# Designing a nanobody against the small subunit of exodeoxyribonuclease VII

The target is the small subunit of bacterial exodeoxyribonuclease VII, an enzyme that degrades single-stranded DNA. The site covers its N-terminal tail and two helical stretches, one rich in lysine and the other beginning with a cluster of glutamates.

Target sequence: MKEKESLASKIRKLEKIVDKLGQNPEIEEALELYETGVKTATSIRKYLESAQTKIRVLTADGEKTVEADKLGRKE

Starting nanobody: EVQLVESGGGLVQAGDSLRLSCTASGRTSALVYLAWFRQAPGKEREFVSVIELLGGDTDYADSVRGRFSISADSAKNTVYLQMNSLKPEDTAVYYCAVARNGDDSLTIRESEYAHWGQGTQVTVSS

In silico complex, binder last:
């Protein structure tokens, strides 16, 4: 029901922050933009780590290997 | 500092539409979230809608989902709340509020918002 920030939205957010930093903002605004950028990048990294962990669990579980073999993938 | 000015409120009939505006001025370049809250007489202020200003994601309270739409015009530093199919239950003072950052998963809490407008009255008669 409630929408959360998507990965694509987080990437757009980071891109806009970099663009704004390139426009020579005042130092206080630049520091705030930088902080937001670091948090956004951390959020993206955490999302990707979670997805990678799910892939490892699926490949370690023997039930999932059958579908990968049918698609021409090993493991 | 940031200043917020709401406009667009008024008296309308049930079923009508209104568009509220919130214009931000001052130190606006690092703002991340802009939300609308509303407070009906005798009730606590409640979340209505939010937009993430940089990435464009939106969210809505269940009571308004499908009827209200939030959008932004970054060139004008203005966020709009389009309110369609208005009901008497939508009668309230509507406030805009902004935050420079917040929890990635939760942007609906009042405590996340540091700067608030003065509010605009919306009255929906039956």
């Amino acid at each position: 029901m409630k929408e959360k920030e998507s990965l694509a939205s987080k990437i757009r957010k980071l891109e806009k922050i970099v663009d704004k930093l390139g426009q020579n903002p005042e130092i206080e605004e630049a520091l705030e933009l930088y902080e937001t950028g670091v948090k956004t990048a951390t959020s993206i990294r955490k999302y990707l780590e979670s997805a990678q962990t799910k892939i490892r669990v699926l490949t370690a579980d023997g039930e999932k290997t059958v579908e990968a073999d049918k698609l021409g993938r090993k493991e | 500092e940031v200043q917020l000015v709401e406009s667009g409120g008024g008296l309308v009939q049930a079923g009508d539409s209104l568009r509220l505006s919130c214009t931000a001025s001052g130190r606006t370049s690092a703002l991340v979230y802009l939300a609308w809250f509303r407070q009906a007489p005798g009730k606590e202020r409640e979340f209505v809608s939010v937009i993430e200003l940089l990435g464009g994601d939106t969210d809505y309270a269940d009571s308004v989902r499908g009827r209200f739409s939030i959008s932004a015009d970054s060139a004008k530093n203005t966020v709009y709340l389009q309110m369609n199919s208005l009901k008497p239950e939508d009668t309230a003072v509507y406030y805009c509020a902004v935050a420079r950052n917040g929890d990635d998963s939760l942007t609906i809490r009042e405590s996340e918002y540091a700067h608030w407008g003065q509010g605009t009255q919306v009255t929906v008669s039956s």

Residues are numbered sequentially along each chain, without an antibody numbering scheme. Every structure and outcome here comes from computation, and nothing has been measured. Each candidate is built from the current lead, initially the starting nanobody, and compared with it.

## The three loops across the site

What happens with L53Y+L54V in CDR2? Binder L53 only grazes target K16, while L54 rests against target K13, I17 and K20 and hydrogen-bonds to K16 through the backbone. The candidate is inferior by the score, and no reliable pose emerges. Valine may lack leucine's reach, or tyrosine may crowd the loop.

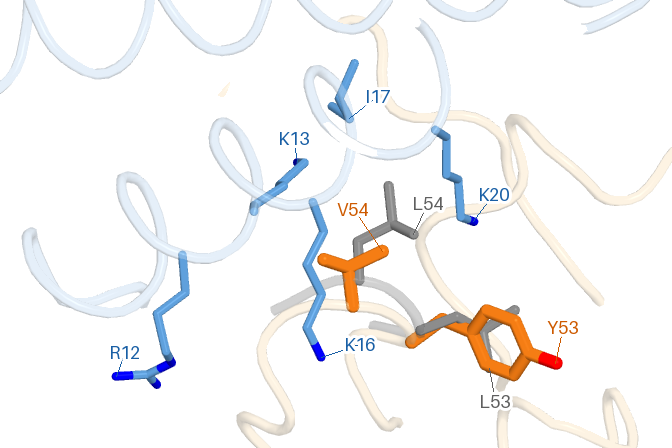
L53Y+L54V near target K13, K16, I17 and K20, with old side chains gray, new ones orange and target residues blue. These views use one predicted model apiece and draw its polar contacts as dashes; the text goes by what most predictions agree on, which may be fewer bonds.

How does S29A+E52D fare? In CDR1, binder S29 hydrogen-bonds to target E29; in CDR2, E52 lies against target K13, close to the like charge of E5. The predicted effect is positive, making this the current lead. Binder A29 keeps a backbone hydrogen bond to target E29, and D52 forms a salt bridge with K13. The shorter acid probably places its charge better against the lysine.

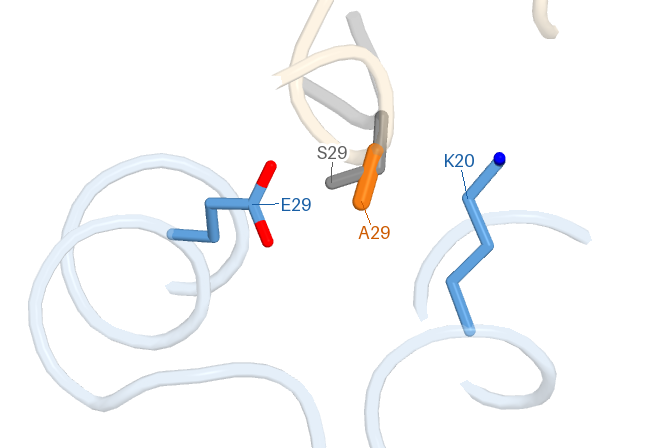
S29A beside target K20 and E29.

What of G55A+D104W? Binder G55 in CDR2 has a backbone hydrogen bond to target R12, and D104 in CDR3 now sits near the acidic target E5. This pair is expected to help greatly and is carried forward. The pose shifts: binder A55 keeps the bond and adds packing on target S9 and K13, W104 covers target K2 and E5, and binder D59 gains a salt bridge with K2. Removing a repulsive charge while adding nonpolar surface plausibly explains the gain.

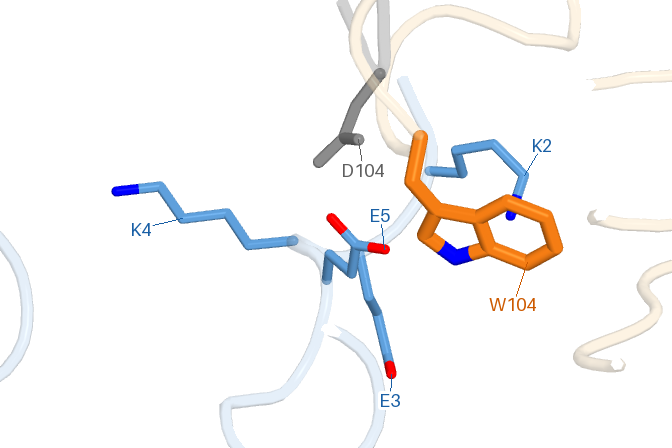
D104W beside target K2, E3, K4 and E5.

What does Y33K+N101W do? Binder Y33 in CDR1 now hydrogen-bonds to target K13, while N101 in CDR3 brushes target K39. By the score, the candidate is far inferior. Binder W101 leans on K39, but K33 finds no lasting partner, and binder A55, D59 and W104 each lose a contact. Putting a positive charge where a hydrogen bond to lysine used to be is a likely cost.

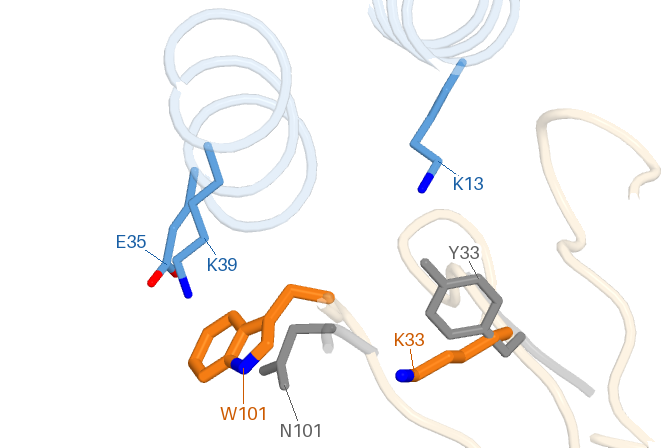
Y33K+N101W near target K13, E35 and K39.

And G102P+T107A, both in CDR3? Binder G102 has no consistent contact, and T107 just reaches target K2. The candidate is superior by the score and becomes the current lead. Binder P102 packs against target T36 and K39, with a backbone hydrogen bond to K13, while A107 grazes target M1. Proline may stiffen the loop in a useful shape, outweighing a few contacts lost from CDR2.

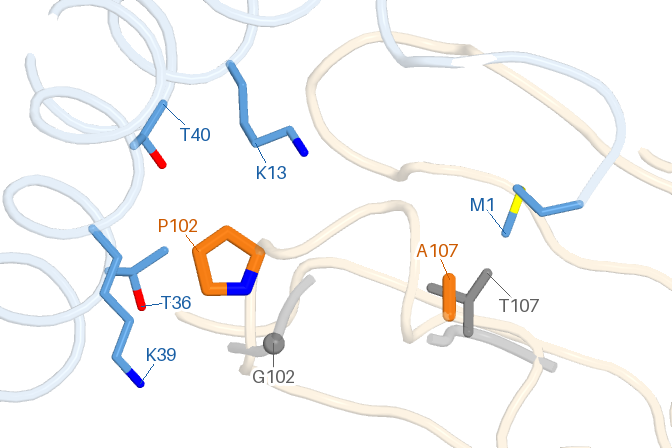
G102P+T107A near target M1, K13, T36 and K39, with the old binder overlaid on the new pose.

## Charged and backbone contacts

What follows from D52F+R100S? Binder D52 forms a salt bridge with target K13, though it is near E5, and R100 in CDR3 forms another with target E32. The predicted effect is strongly negative, with no dependable pose. Two charge pairs are removed together, so their separate importance is unknown, and the phenylalanine may also be too large.

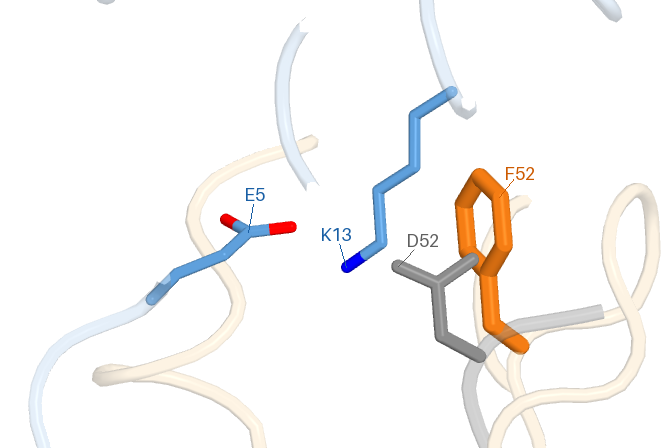
D52F beside target E5 and K13.

How about A29D+A55Y? Binder A29 lies against target E29 and makes backbone hydrogen bonds to it and to K20. Binder A55 sits on target S9, with its backbone bond to R12. These substitutions are expected to hurt badly, and the complex cannot be modelled with confidence. Aspartate would bring negative charge toward a glutamate, and tyrosine may not fit so close to the helix.

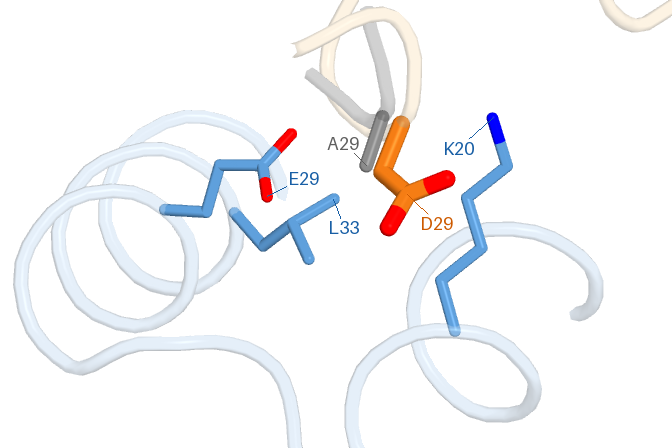
A29D near target K20, E29 and L33.

What if P102G+W104D restores two starting residues? Binder P102 touches target K13, T36 and K39, while W104 packs against target M1 and E5 and hydrogen-bonds to the backbone of E3. The result is far inferior by the score. Neither replacement holds a steady contact, suggesting that these two positions together secure much of CDR3.

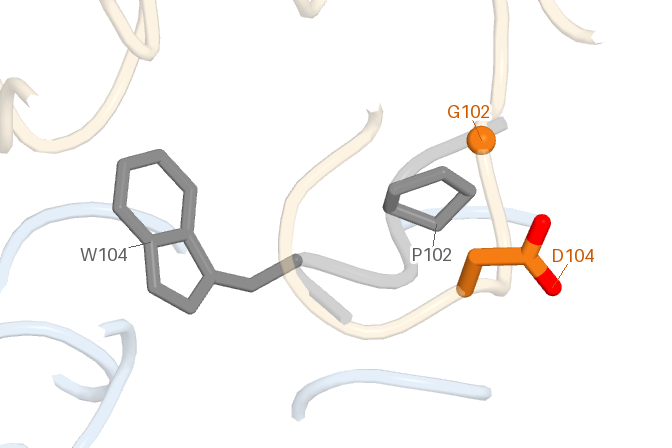
P102G+W104D, with the old binder overlaid on the new pose and no target residue drawn.

What comes of D57N+D59S in CDR2? Binder D57 hydrogen-bonds to target S9 and pairs with R12, but lies near E5. Binder D59 touches target M1 and bonds to the backbone of K2. The predicted effect is about neutral, and the current lead stays. Binder N57 keeps the bond to S9, S59 still touches M1, and binder D62 gains a salt bridge with target K2. That bridge and the reduced repulsion may offset the lost bonds.

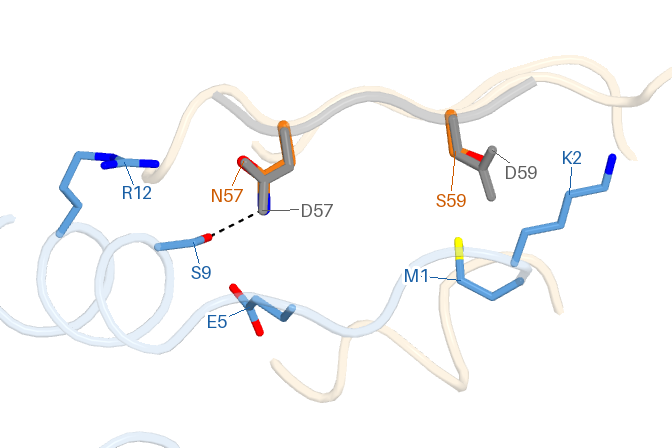
D57N+D59S near target M1, K2, E5, S9 and R12.

Where does D57S+W104D lead? It replaces the binder aspartate that holds target S9 and R12 and the tryptophan lying on the target's tail. The predicted effect is heavily negative. Binder S57 only skims target E5 and S9. Binder D104 finds a salt bridge with target K13 and a backbone bond to K2, but P102 loses its hold on K13 and T36. The new charge pair apparently cannot make up for the lost packing and bonds.

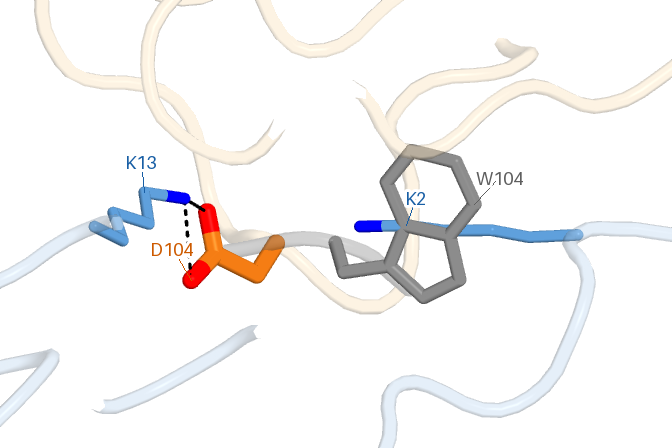
W104D beside target K2 and K13, with the old binder overlaid on the new pose.

## The helical faces and the tail

How does L54N+N101S compare? Binder L54 packs against target K13, K16 and I17, while N101 has only a glancing contact with K39. The pair is expected to hurt. Binder N54 stays on K13 and K16 and adds a hydrogen bond to target K20, but leaves I17, and S101 has no regular partner. The hydrophobic contact with isoleucine may be worth more than the polar bond.

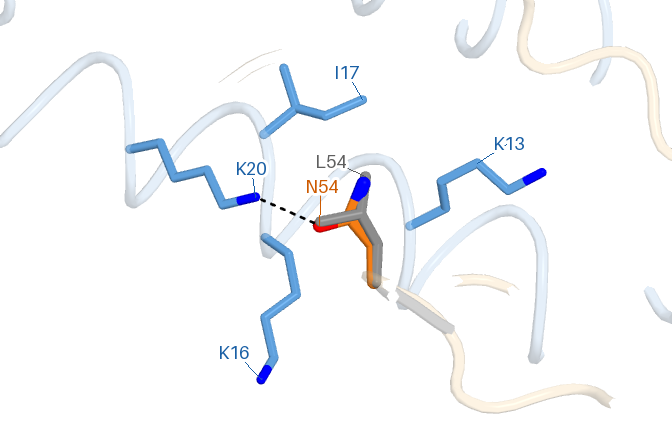
L54N among target K13, K16, I17 and K20.

What about R27E+Y33H in CDR1? Binder R27 forms a salt bridge with target E28, and Y33 hydrogen-bonds to target K13. By the score, this candidate is much inferior. Binder E27 lies on target E29, near the like charge of E32, and H33 makes no persistent contact. Repulsion and the lost hydrogen bond probably both contribute.

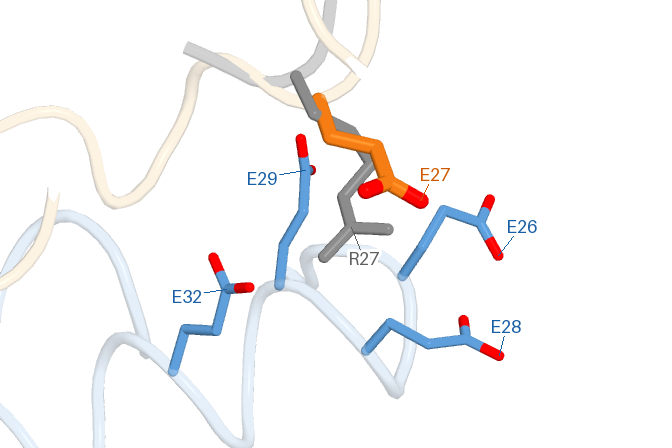
R27E near target E26, E28, E29 and E32.

And with R27E+A107M? Binder R27 again starts paired with target E28, while A107 scarcely meets M1. The predicted effect is negative. Binder E27 sits on target E29 next to E28, and M107 finds nothing to hold. Both candidates with this charge reversal fall behind, consistent with an acidic patch that prefers a positive partner.

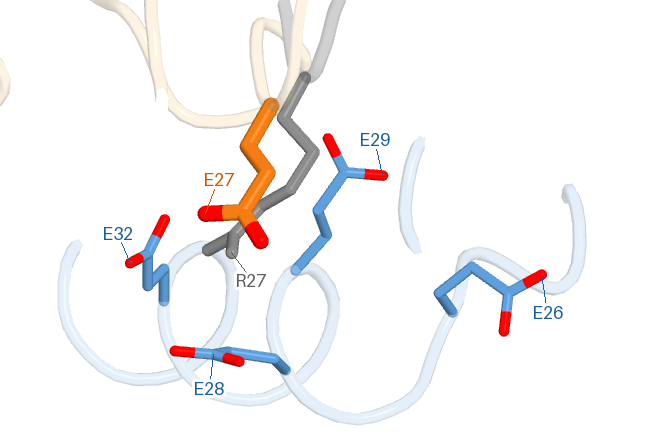
R27E among target E26, E28, E29 and E32.

What does W104D+A107T bring? Binder W104 engages target M1, E3 and E5, and A107 lightly touches M1. This return to starting residues is expected to hurt severely. Binder D104 merely brushes target K4, E5, K10 and S43, T107 has no stable contact, and P102 loses its bond to target K13. W104D fares poorly with each accompanying substitution, which points to the tryptophan's importance, although it is never changed alone.

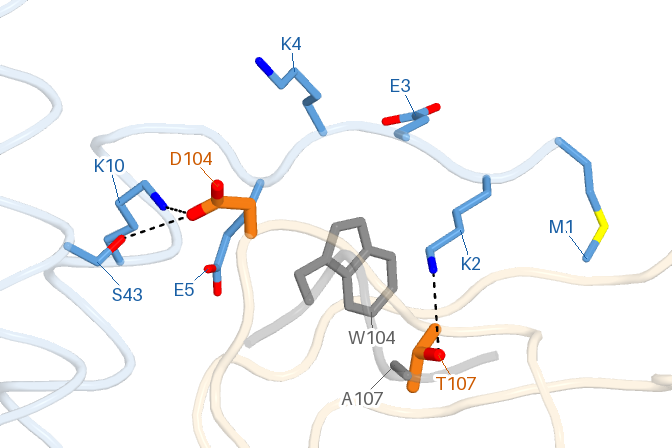
W104D+A107T near target M1, K4, E5, K10 and S43.

How does A30L+N101T turn out? Binder A30 in CDR1 rests on target E32 and L33, and N101 grazes target K39. The score is essentially level, so the current lead remains. Binder L30 adds packing on target E29, while T101 makes no steady contact. Binder R27 loses its salt bridge and A29 its bond to target E29, so the added packing may simply be cancelled out.

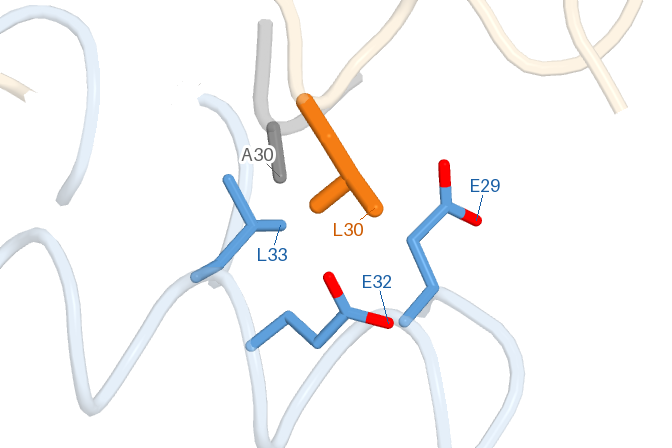
A30L beside target E29, E32 and L33.

What is the effect of A55G+W104Y? Binder A55 contacts target S9 and R12, while W104 covers M1 and E5 and bonds to the E3 backbone. The candidate is inferior by the score. Binder G55 keeps the bond to R12 but loses S9. Binder Y104 packs on target M1, K2 and E5 without the E3 bond. An aromatic ring seems to preserve the tail packing, and either lost contact could explain the drop.

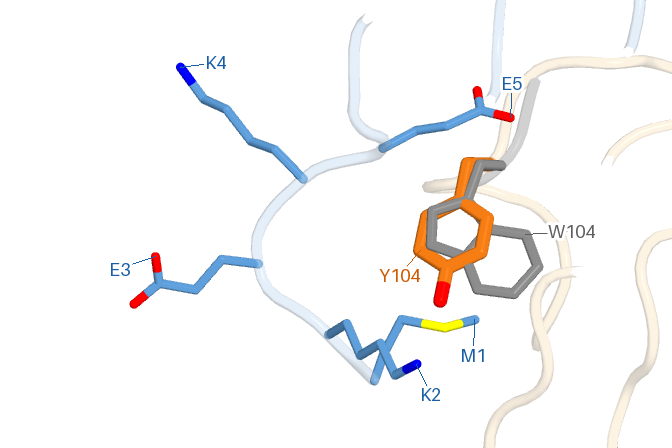
W104Y beside target residues M1 through E5.

What happens with L54W+A55W? Binder L54 lies on target K13, K16 and I17, with A55 next to S9 and R12. The predicted effect is sharply negative, and no trustworthy pose is found. Two adjacent tryptophans probably demand more room than this helix face offers.

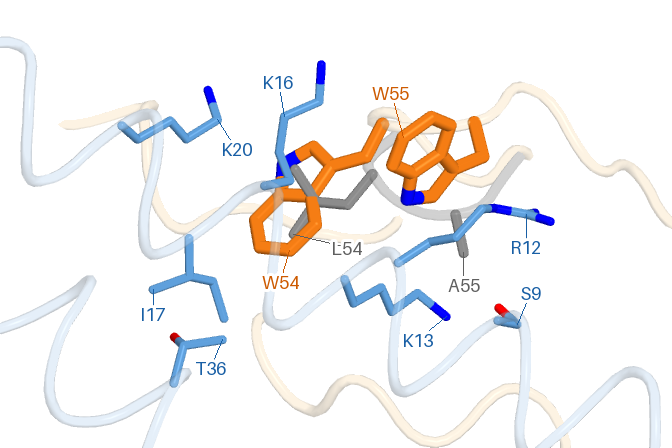
L54W+A55W near target S9, R12, K13, K16, I17 and K20.

## What the target asks of a binder

The best design carries S29A+E52D+G55A+G102P+D104W+T107A. It is far superior to the start by the score, and its interface is predicted with confidence.

Final nanobody: EVQLVESGGGLVQAGDSLRLSCTASGRTAALVYLAWFRQAPGKEREFVSVIDLLAGDTDYADSVRGRFSISADSAKNTVYLQMNSLKPEDTAVYYCAVARNPDWSLAIRESEYAHWGQGTQVTVSS

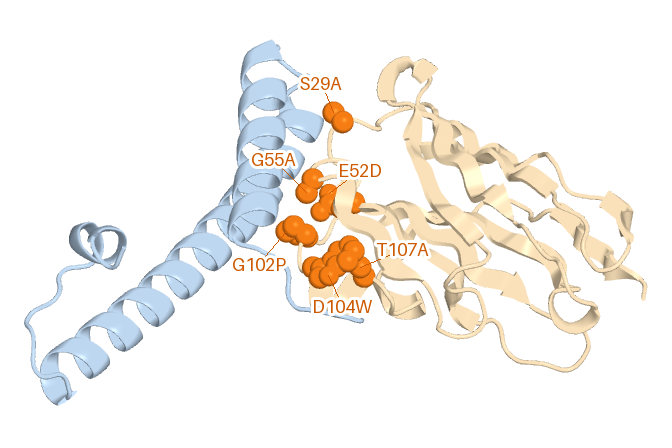
The final complex, with the target pale blue, the binder pale orange and side chains that differ from the start as orange spheres.

Because the substitutions come in pairs, preferences at single positions are inferences. On the target's tail, the predictions favor a large aromatic at binder 104, with tryptophan supplying both packing and a hydrogen bond. Proline at binder 102 suits the surface formed by target K13, T36 and K39.

Along the lysine-rich helix, they favor binder D52 and Y33 as partners for target K13, leucine at 54 to reach target I17, and a small alanine at 55 against S9. At the glutamate cluster, they favor binder R27 and R100 opposite target E28 and E32, with alanine at 29. Binder positions 30, 57, 59 and 101 tolerate some change.

The predictions argue against acids at binder 27, 29 and 104, bulky aromatics at 52 through 55, and lysine or histidine in place of binder Y33.